The target is a MoaD/ThiS family protein from Planctomycetota, possibly a single domain of it. The site spans strand residues, a short helical stretch and neighbouring loops, and the binder is an antibody Fv.

Target sequence: MVFRVLIFGSLAHELSCASIAVDVPDNASVRDVNEALAASHPHKATFFRGARLAVNHSFRSADALLRAGDEIALVELVGGG

Starting Fv: VH: QVQLVQSGAEVKKPGSSVKVSCKASGGSISRLGISWVRQAPGQGLEWMGWILSTYGIPNYAQKFQGRVIITADESSNTAYMELNSLKSEDTAVYYCAKSMDLEKLGSPDHPDNGMDIWGQGTMVTVSS VL: DIVLTQTPLSLPVSLGDQASISCRSSQSLVNSDGNNLLHWYLQKPGQSPKLLIYKASNRFSGVPDRFSGSGSGTDFTLKISRVEAEDLGVYFCSQNLNYPKFTFGAGTKLELK

Predicted structure:
């Protein structure tokens, strides 16, 4: 499955894009998306592994399973940026 | 397919405020990133800010921070730009433009592709 | 702040001429994906801008093939192979490397001699 993870704020500014494409297994969890982001951006790997992801506008546990068509967004925390 | 229609021209006094509307059709305002761009008479284009209302996150150009408020109302399918403490230098045509479409990520409407749909513009004249 | 410098500011032409407009950026416009985030718009008199070219060289839907964009990094060119009357107006380059912010060149007025 391929997801385009929406990004905002200083991350979108730094990477000069609105989203990051990640390729994950068909039974992937939220954690697998964090790991895919880290793998594709080694200079920010710790940030991506610790990032909270919203799935369909709700934060989900790292073990939550994803479905094709889910909308995934990385929303920066105030003060954590 | 998406269209943006703006409110009519306004004449304002210095120190007052203006609120320009941008109504979307052919798509939901909550799924669109809406930017605001202005153009003073005989001048170039200047980006003021944007909103993507699904995530409730406006972003403003530093020049307008503290004077501009950009919002969206899903029930009326309309985005708004409010500019406060108007000066004569704020006389311009104000445009709204689609700069993102959440339904089109990974397509030619991708946010990296610029602003593909523009409103017709709203003339705001600030004079005493 | 990323500054875009367009040349010329005024370009008088005859119908059927080739036209060439330059946009130079104060810094590279290549993003993390390797794309050049430089776009071209045409604003006809009394109208809003219309997108012509996105990401340096891609024609937007419905744009005639007489329009072409080229360049990378800091130097970009818009060419019109045979100018038609409907092509007259002001051309702007724009960039959004610092997403979601856009900046614009000052414009190039394409006008009849």
């Amino acid at each position: 499955m391929v997801f385009r993870v929406l990004i905002f704020g200083s991350l979108a500014h730094e990477l000069s894009c609105a989203s990051i494409a990640v390729d994950v297994p068909d039974n992937a969890s939220v954690r697998d998306v964090n790991e895919a982001l880290a793998a594709s951006h080694p200079h920010k790997a710790t940030f991506f592994r610790g990032a909270r992801l919203a799935v369909n506008h709700s934060f989900r546990s790292a073990d939550a399973l994803l479905r094709a068509g889910d909308e995934i967004a990385l929303v920066e925390l105030v003060g954590g940026g | 397919q998406v269209q943006l229609v703006q409110s009519g021209a306004e004449v304002k006094k210095p120190g007052s405020s203006v609120k320009v509307s941008c109504k979307a059709s052919g798509g939901s305002i909550s799924r669109l990133g809406i930017s605001w761009v202005r153009q003073a008479p005989g001048q170039g284009l200047e980006w003021m800010g944007w909103i993507l209302s699904t995530y409730g996150i406006p972003n403003y150009a530093q020049k307008f921070q503290g004077r501009v408020i950009i919002t969206a109302d899903e029930s009326s399918n309309t985005a708004y730009m409010e500019l406060n403490s108007l000066k004569s230098e704020d006389t311009a045509v104000y445009y709204c433009a689609k700069s993102m479409d959440l339904e089109k990520l990974g397509s030619p409407d991708h946010p990296d592709n610029g602003m593909d749909i523009w409103g017709q513009g709203t003339m705001v004249t600030v004079s005493s | 702040d990323i500054v875009l410098t367009q040349t010329p500011l005024s370009l008088p032409v005859s119908l059927g001429d080739q036209a060439s407009i330059s946009c130079r950026s104060s810094q590279s416009l290549v993003n993390s994906d390797g794309n050049n985030l430089l776009h071209w718009y045409l604003q006809k008199p009394g109208q809003s801008p219309k997108l012509l070219i996105y990401k340096a060289s891609n024609r937007f839907s419905g744009v005639p093939d007489r329009f072409s964009g080229s360049g990378s990094g800091t130097d970009f060119t818009l060419k019109i192979s045979r100018v038609e009357a409907e092509d007259l107006g002001v051309y702007f380059c724009s960039q959004n490397l610092n997403y979601p912010k856009f900046t614009f060149g000052a414009g190039t007025k394409l006008e009849l001699k």

All structures here are models, and the rankings reflect computed interface quality rather than measured binding. Numbering runs sequentially along each chain, without an antibody scheme. Binder residues are marked VH or VL, and unmarked residues belong to the target.

At the start, CDR-H2 covers Leu6, Phe8, His57 and Ala73, while CDR-H1 and CDR-H2 both reach Glu71. CDR-H3 meets Arg4, Leu6, Ala18 and Ser19, and the VL loops follow the stretch from His13 to Ala18. Each design is made from the running best and compared with it.

The first design, VL Ser32Arg/Leu37Ala, ranks lower. In CDR-L1, VL Ser32 hydrogen bonds to the Leu15 backbone and VL Leu37 rests against Ser16. The mutant cannot be placed reliably, so crowding by arginine and lost packing from alanine are only possibilities.

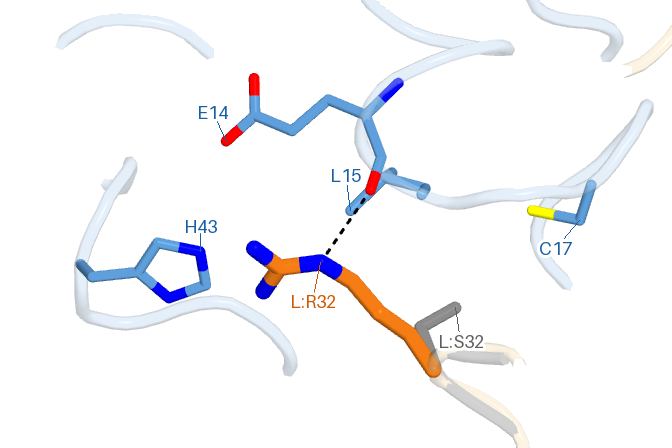
VL Ser32Arg near target Glu14, Leu15 and Cys17, with the old side chain gray, the new one orange and target residues blue. These views use one predicted model apiece and draw its polar contacts as dashes; a bond that most other predictions lack is treated as absent in the text.

VH Arg31Thr with VL Asn98His/Tyr99Leu is also expected to reduce affinity. These mutations remove the CDR-H1 salt bridge to Glu71 and alter the CDR-L3 residues that hydrogen bond to His13 and cover Cys17 and Ala18. No dependable pose emerges, and the blame cannot be divided.

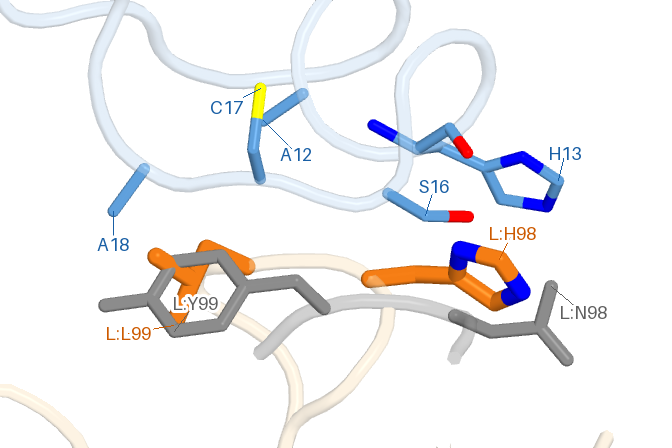
VL Asn98His/Tyr99Leu beside target His13, Cys17 and Ala18.

On its own, VH Tyr55Leu ranks lower. This CDR-H2 tyrosine lies against Leu6, Phe8, His57 and Ala73 and hydrogen bonds to Glu71. Leucine keeps the hydrophobic character but has neither the flat ring nor the hydroxyl, which may be why the docking becomes uncertain.

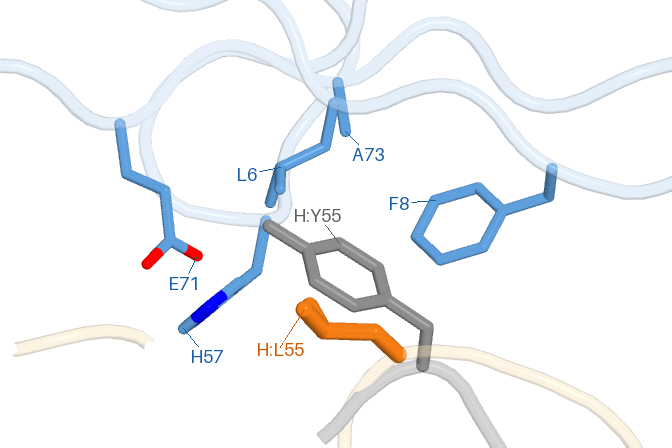
VH Tyr55Leu overlaid on the earlier pose, with target Leu6, Phe8, His57, Glu71 and Ala73.

VH Met100Trp/His110Ser is predicted to reduce affinity. In CDR-H3, VH Met100 only grazes Leu6 and Ala18, while VH His110 hydrogen bonds to Arg4 and Ser19. Tryptophan may be too large or serine too short, but the modelled complex is too doubtful to say.

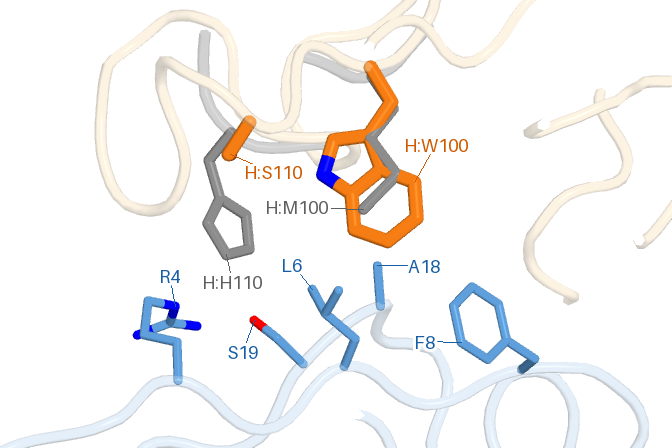
VH Met100Trp/His110Ser with target Arg4, Leu6, Ala18 and Ser19.

With VH Leu102Tyr and VL Asn31Tyr, the design ranks lower. Bulky rings replace a CDR-H3 leucine that touches Leu6 and a CDR-L1 asparagine that hydrogen bonds to the Ser16 backbone. Either could disturb a close fit, and no clear binding mode remains.

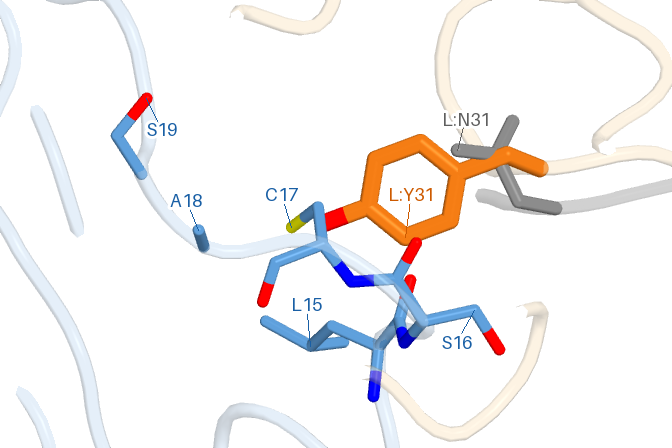
VL Asn31Tyr overlaid on the earlier pose, near target Leu15, Ser16 and Cys17.

VH Thr54Ser/Gly106Tyr ranks far higher and becomes the running best. In CDR-H3, VH Gly106 only brushed Arg4, whereas the tyrosine lies against Phe3, Arg4 and Gly69 and hydrogen bonds to the backbones of Arg4 and Asp70. In CDR-H2, the smaller VH Ser54 largely lets go of His57.

Elsewhere, VH Leu105 gains contact with Arg4, VH Asp112 with Ala18 and VL Tyr99 with Ser16, while VH His110 loses its bond to Ser19. A ring filling unused surface and bonding to backbone is a plausible explanation, though neither mutation is tested alone.

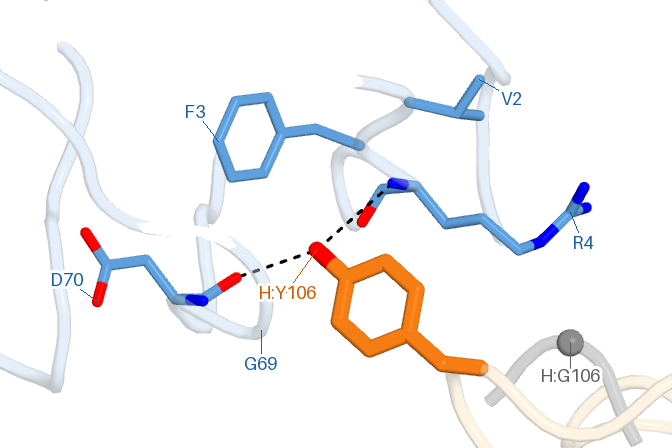
VH Gly106Tyr with target Phe3, Arg4, Gly69 and Asp70, the old binder overlaid on the new pose.

VL Leu97Met is expected to enhance affinity and is carried forward too. Both versions of this CDR-L3 residue touch Ser16 and hydrogen bond to it through their own backbone. The neighbouring VL Asn98 gains a hydrogen bond to His13, so the flexible methionine may help the loop settle, but its own contacts do not explain the gain.

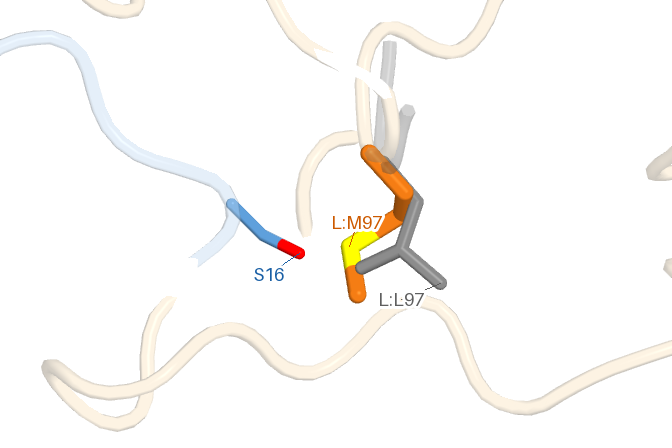
VL Leu97Met beside target Ser16.

Next, VH Arg31Ser ranks lower. The salt bridge to Glu71 disappears, and serine makes no lasting contact in its place. Because this is a single mutation, it is good evidence that a long, positive side chain suits the position.

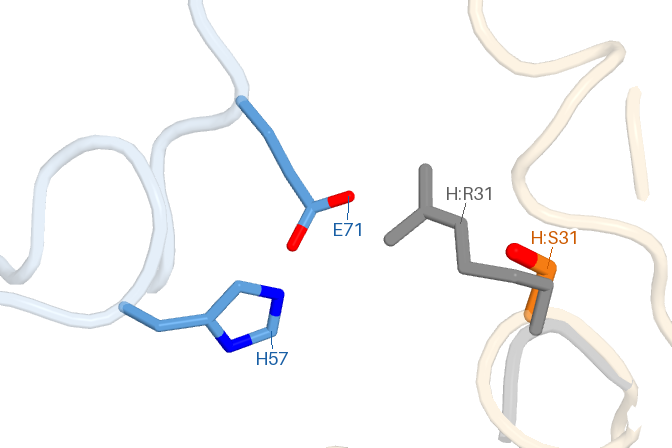
VH Arg31Ser with target His57 and Glu71.

Combining VH Leu105Tyr/Tyr106Pro with VL Met97Leu gives a design that ranks far lower. It enlarges the leucine lying on Arg4 and Leu6, removes the tyrosine that bonds to the Asp70 backbone, and undoes the favourable methionine. Proline may also distort CDR-H3, although the pose is too uncertain to show it.

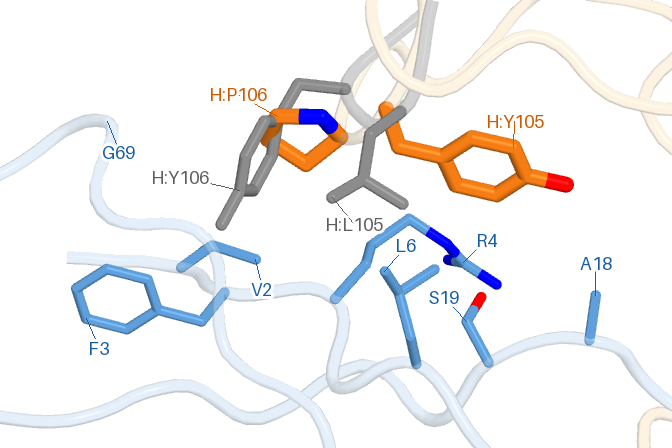
VH Leu105Tyr/Tyr106Pro near target Phe3, Arg4, Leu6 and Gly69.

For VH Ser54Asn/Tyr55Ser/Pro58Arg, the prediction is a large reduction in affinity, with no trustworthy placement. VH Ser54 has little contact and VH Pro58 none that persists. Losing the VH Tyr55 ring and its bond to Glu71 is therefore the likeliest cause, in line with the earlier leucine result.

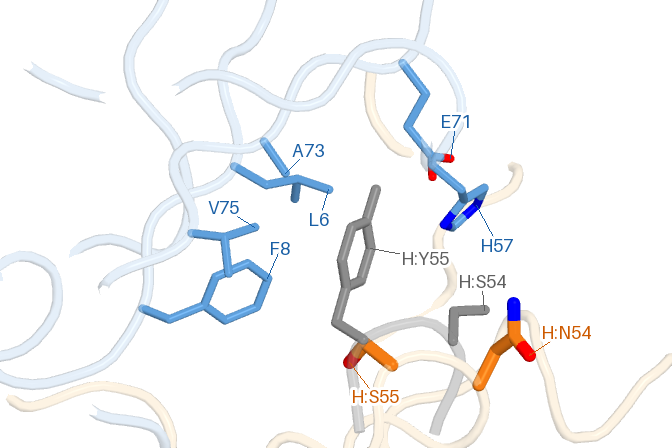
VH Ser54Asn/Tyr55Ser overlaid on the earlier pose, with target Leu6, Phe8, His57 and Glu71.

VH Ser54Asp alone ranks lower. Aspartate makes more contact with His57 than serine does, but it brings a negative charge close to Glu71. Repulsion probably outweighs the extra packing.

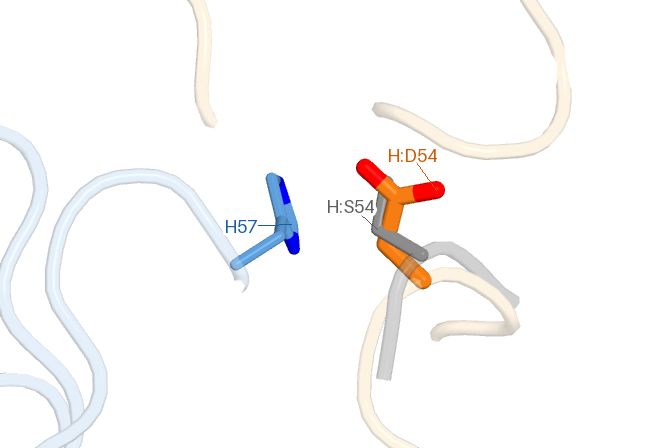
VH Ser54Asp beside target His57.

VH Leu52Trp/Leu105Ile with VL Tyr99Ile ranks far lower. VH Trp52 keeps the CDR-H2 contact with Phe8 and adds Leu6, and VH Ile105 still meets Arg4 and Leu6. VL Ile99 touches Ala12, Cys17 and Ala18 as the tyrosine did, plus Ser16. The contacts do not account for the drop, a reminder that touching more residues need not mean fitting better.

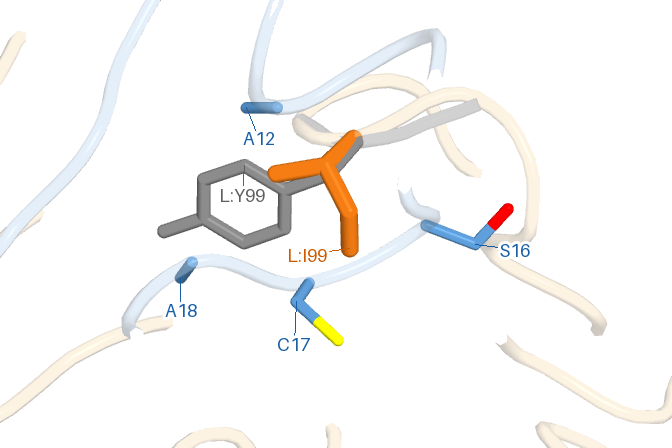
VL Tyr99Ile with target Ala12, Ser16, Cys17 and Ala18.

VH Asn59Gly leaves the ranking essentially unchanged and is not kept. Neither residue engages the target consistently, so this CDR-H2 side chain seems to contribute little.

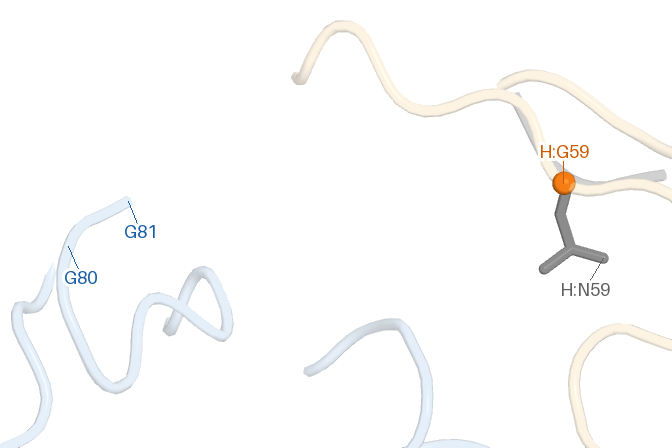
VH Asn59Gly with target Gly80 and Gly81.

VH Ser54Asn/Asn59Leu/Leu105Phe is expected to reduce affinity sharply. The two CDR-H2 positions have little or no contact beforehand, whereas VH Leu105 sits directly on Arg4 and Leu6. A rigid ring may not fit there, but without a credible pose, and with three mutations at once, that remains a guess.

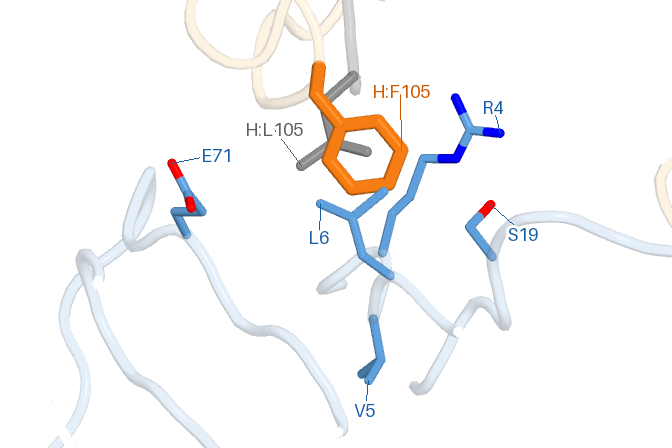
VH Leu105Phe near target Arg4, Leu6 and Glu71.

VH Arg31Ala/Ile57Val/Leu105Tyr ranks far lower, and its docking is again unresolved. It gives up the Glu71 salt bridge, already shown to help, and puts a ring at VH position 105. VH Ile57 in CDR-H2 has no stable contact to lose, and the effect of shortening it cannot be read here.

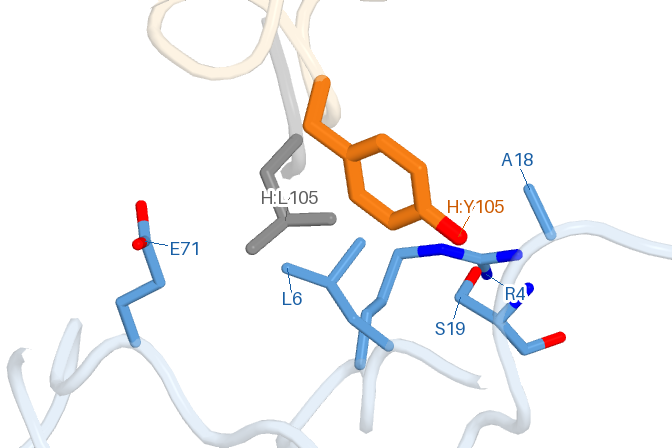
VH Leu105Tyr overlaid on the earlier pose, near target Arg4, Leu6 and Glu71.

VH Ser54Thr/Tyr106Gly plus VL Asn31Asp also ranks far lower. The VH mutations reverse the pair behind the earlier large gain, removing the ring from Phe3, Arg4 and Gly69. VL Asp31 additionally lacks the amide that could donate a hydrogen bond to the Ser16 backbone. The model offers no firm pose for separating these effects.

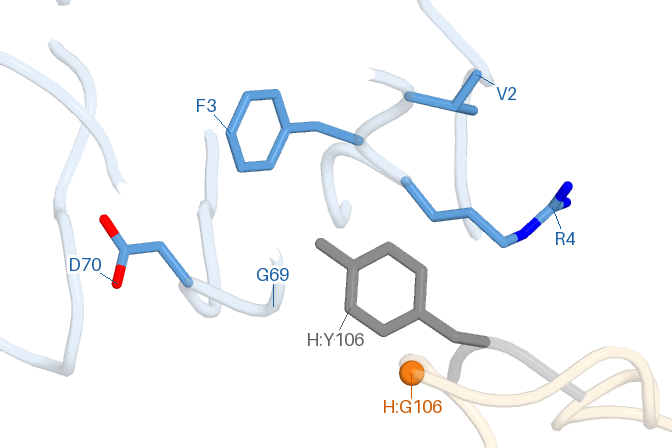
VH Tyr106Gly overlaid on the earlier pose, with target Phe3, Arg4, Gly69 and Asp70.

Predicted affinity falls with VL Ser32Gln/Leu37Val. VL Gln32 stays against Leu15, bonding backbone to backbone, and reaches His41 with another hydrogen bond, but the shorter VL Val37 loses Ser16. VL Asp33 also gains a salt bridge to Arg4, and VH Leu105 now touches Glu71. The lost packing or a shifted CDR-L1 may cost more than these additions return.

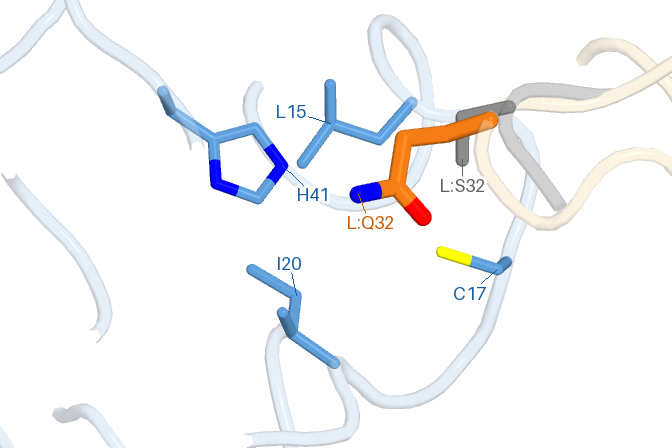
VL Ser32Gln with target Leu15, Cys17 and His41.

VH Ile57Val/Pro58Val with VL Asn98Gly ranks higher and becomes the running best. VH Val57 now rests on Phe8, while VH Val58, like the proline, stays clear of the target. VL Gly98 gives up the hydrogen bond to His13 and only skims that residue. Replacing proline might let CDR-H2 move toward Phe8, but no single mutation can be credited.

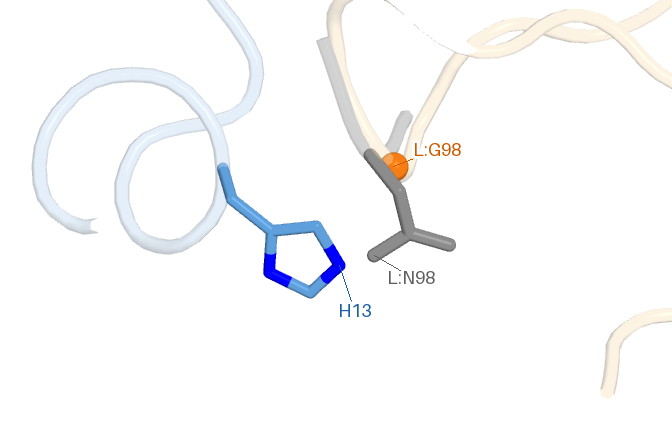
VL Asn98Gly beside target His13.

That design is the best overall, ranking far higher than the start with a confidently modelled interface. It carries VH Thr54Ser/Ile57Val/Pro58Val/Gly106Tyr and VL Leu97Met/Asn98Gly.

Final Fv: VH: QVQLVQSGAEVKKPGSSVKVSCKASGGSISRLGISWVRQAPGQGLEWMGWILSSYGVVNYAQKFQGRVIITADESSNTAYMELNSLKSEDTAVYYCAKSMDLEKLYSPDHPDNGMDIWGQGTMVTVSS VL: DIVLTQTPLSLPVSLGDQASISCRSSQSLVNSDGNNLLHWYLQKPGQSPKLLIYKASNRFSGVPDRFSGSGSGTDFTLKISRVEAEDLGVYFCSQNMGYPKFTFGAGTKLELK

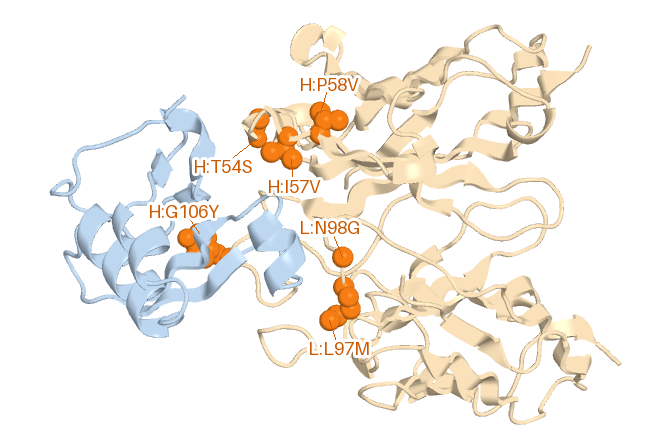
The final complex, with the target pale blue, the binder pale orange and side chains that differ from the start as orange spheres.

For this target, the predictions favour a tyrosine at VH 55, covering the Leu6 and Phe8 patch and bonding to Glu71, and an arginine at VH 31 to pair with that same glutamate. Aliphatic side chains at VH 52, 57, 102 and 105 surround the patch. The best designs also have a tyrosine at VH 106 against Phe3, Arg4 and Gly69, hydrogen bonding to the target backbone.

On the VL side, they favour small polar residues at 31 and 32 for the backbone of Ser16 and Leu15, leucine at 37 and methionine at 97 against Ser16, and tyrosine at 99 over Cys17 and Ala18. The hydrogen bond to His13 appears dispensable.

The clearest things to avoid are a negative charge at VH 54, near Glu71, and smaller replacements for VH Arg31 or VH Tyr55. Designs with aromatic rings at VH 52, 100, 102 or 105, or at VL 31, also rank lower, although those mutations always come alongside others.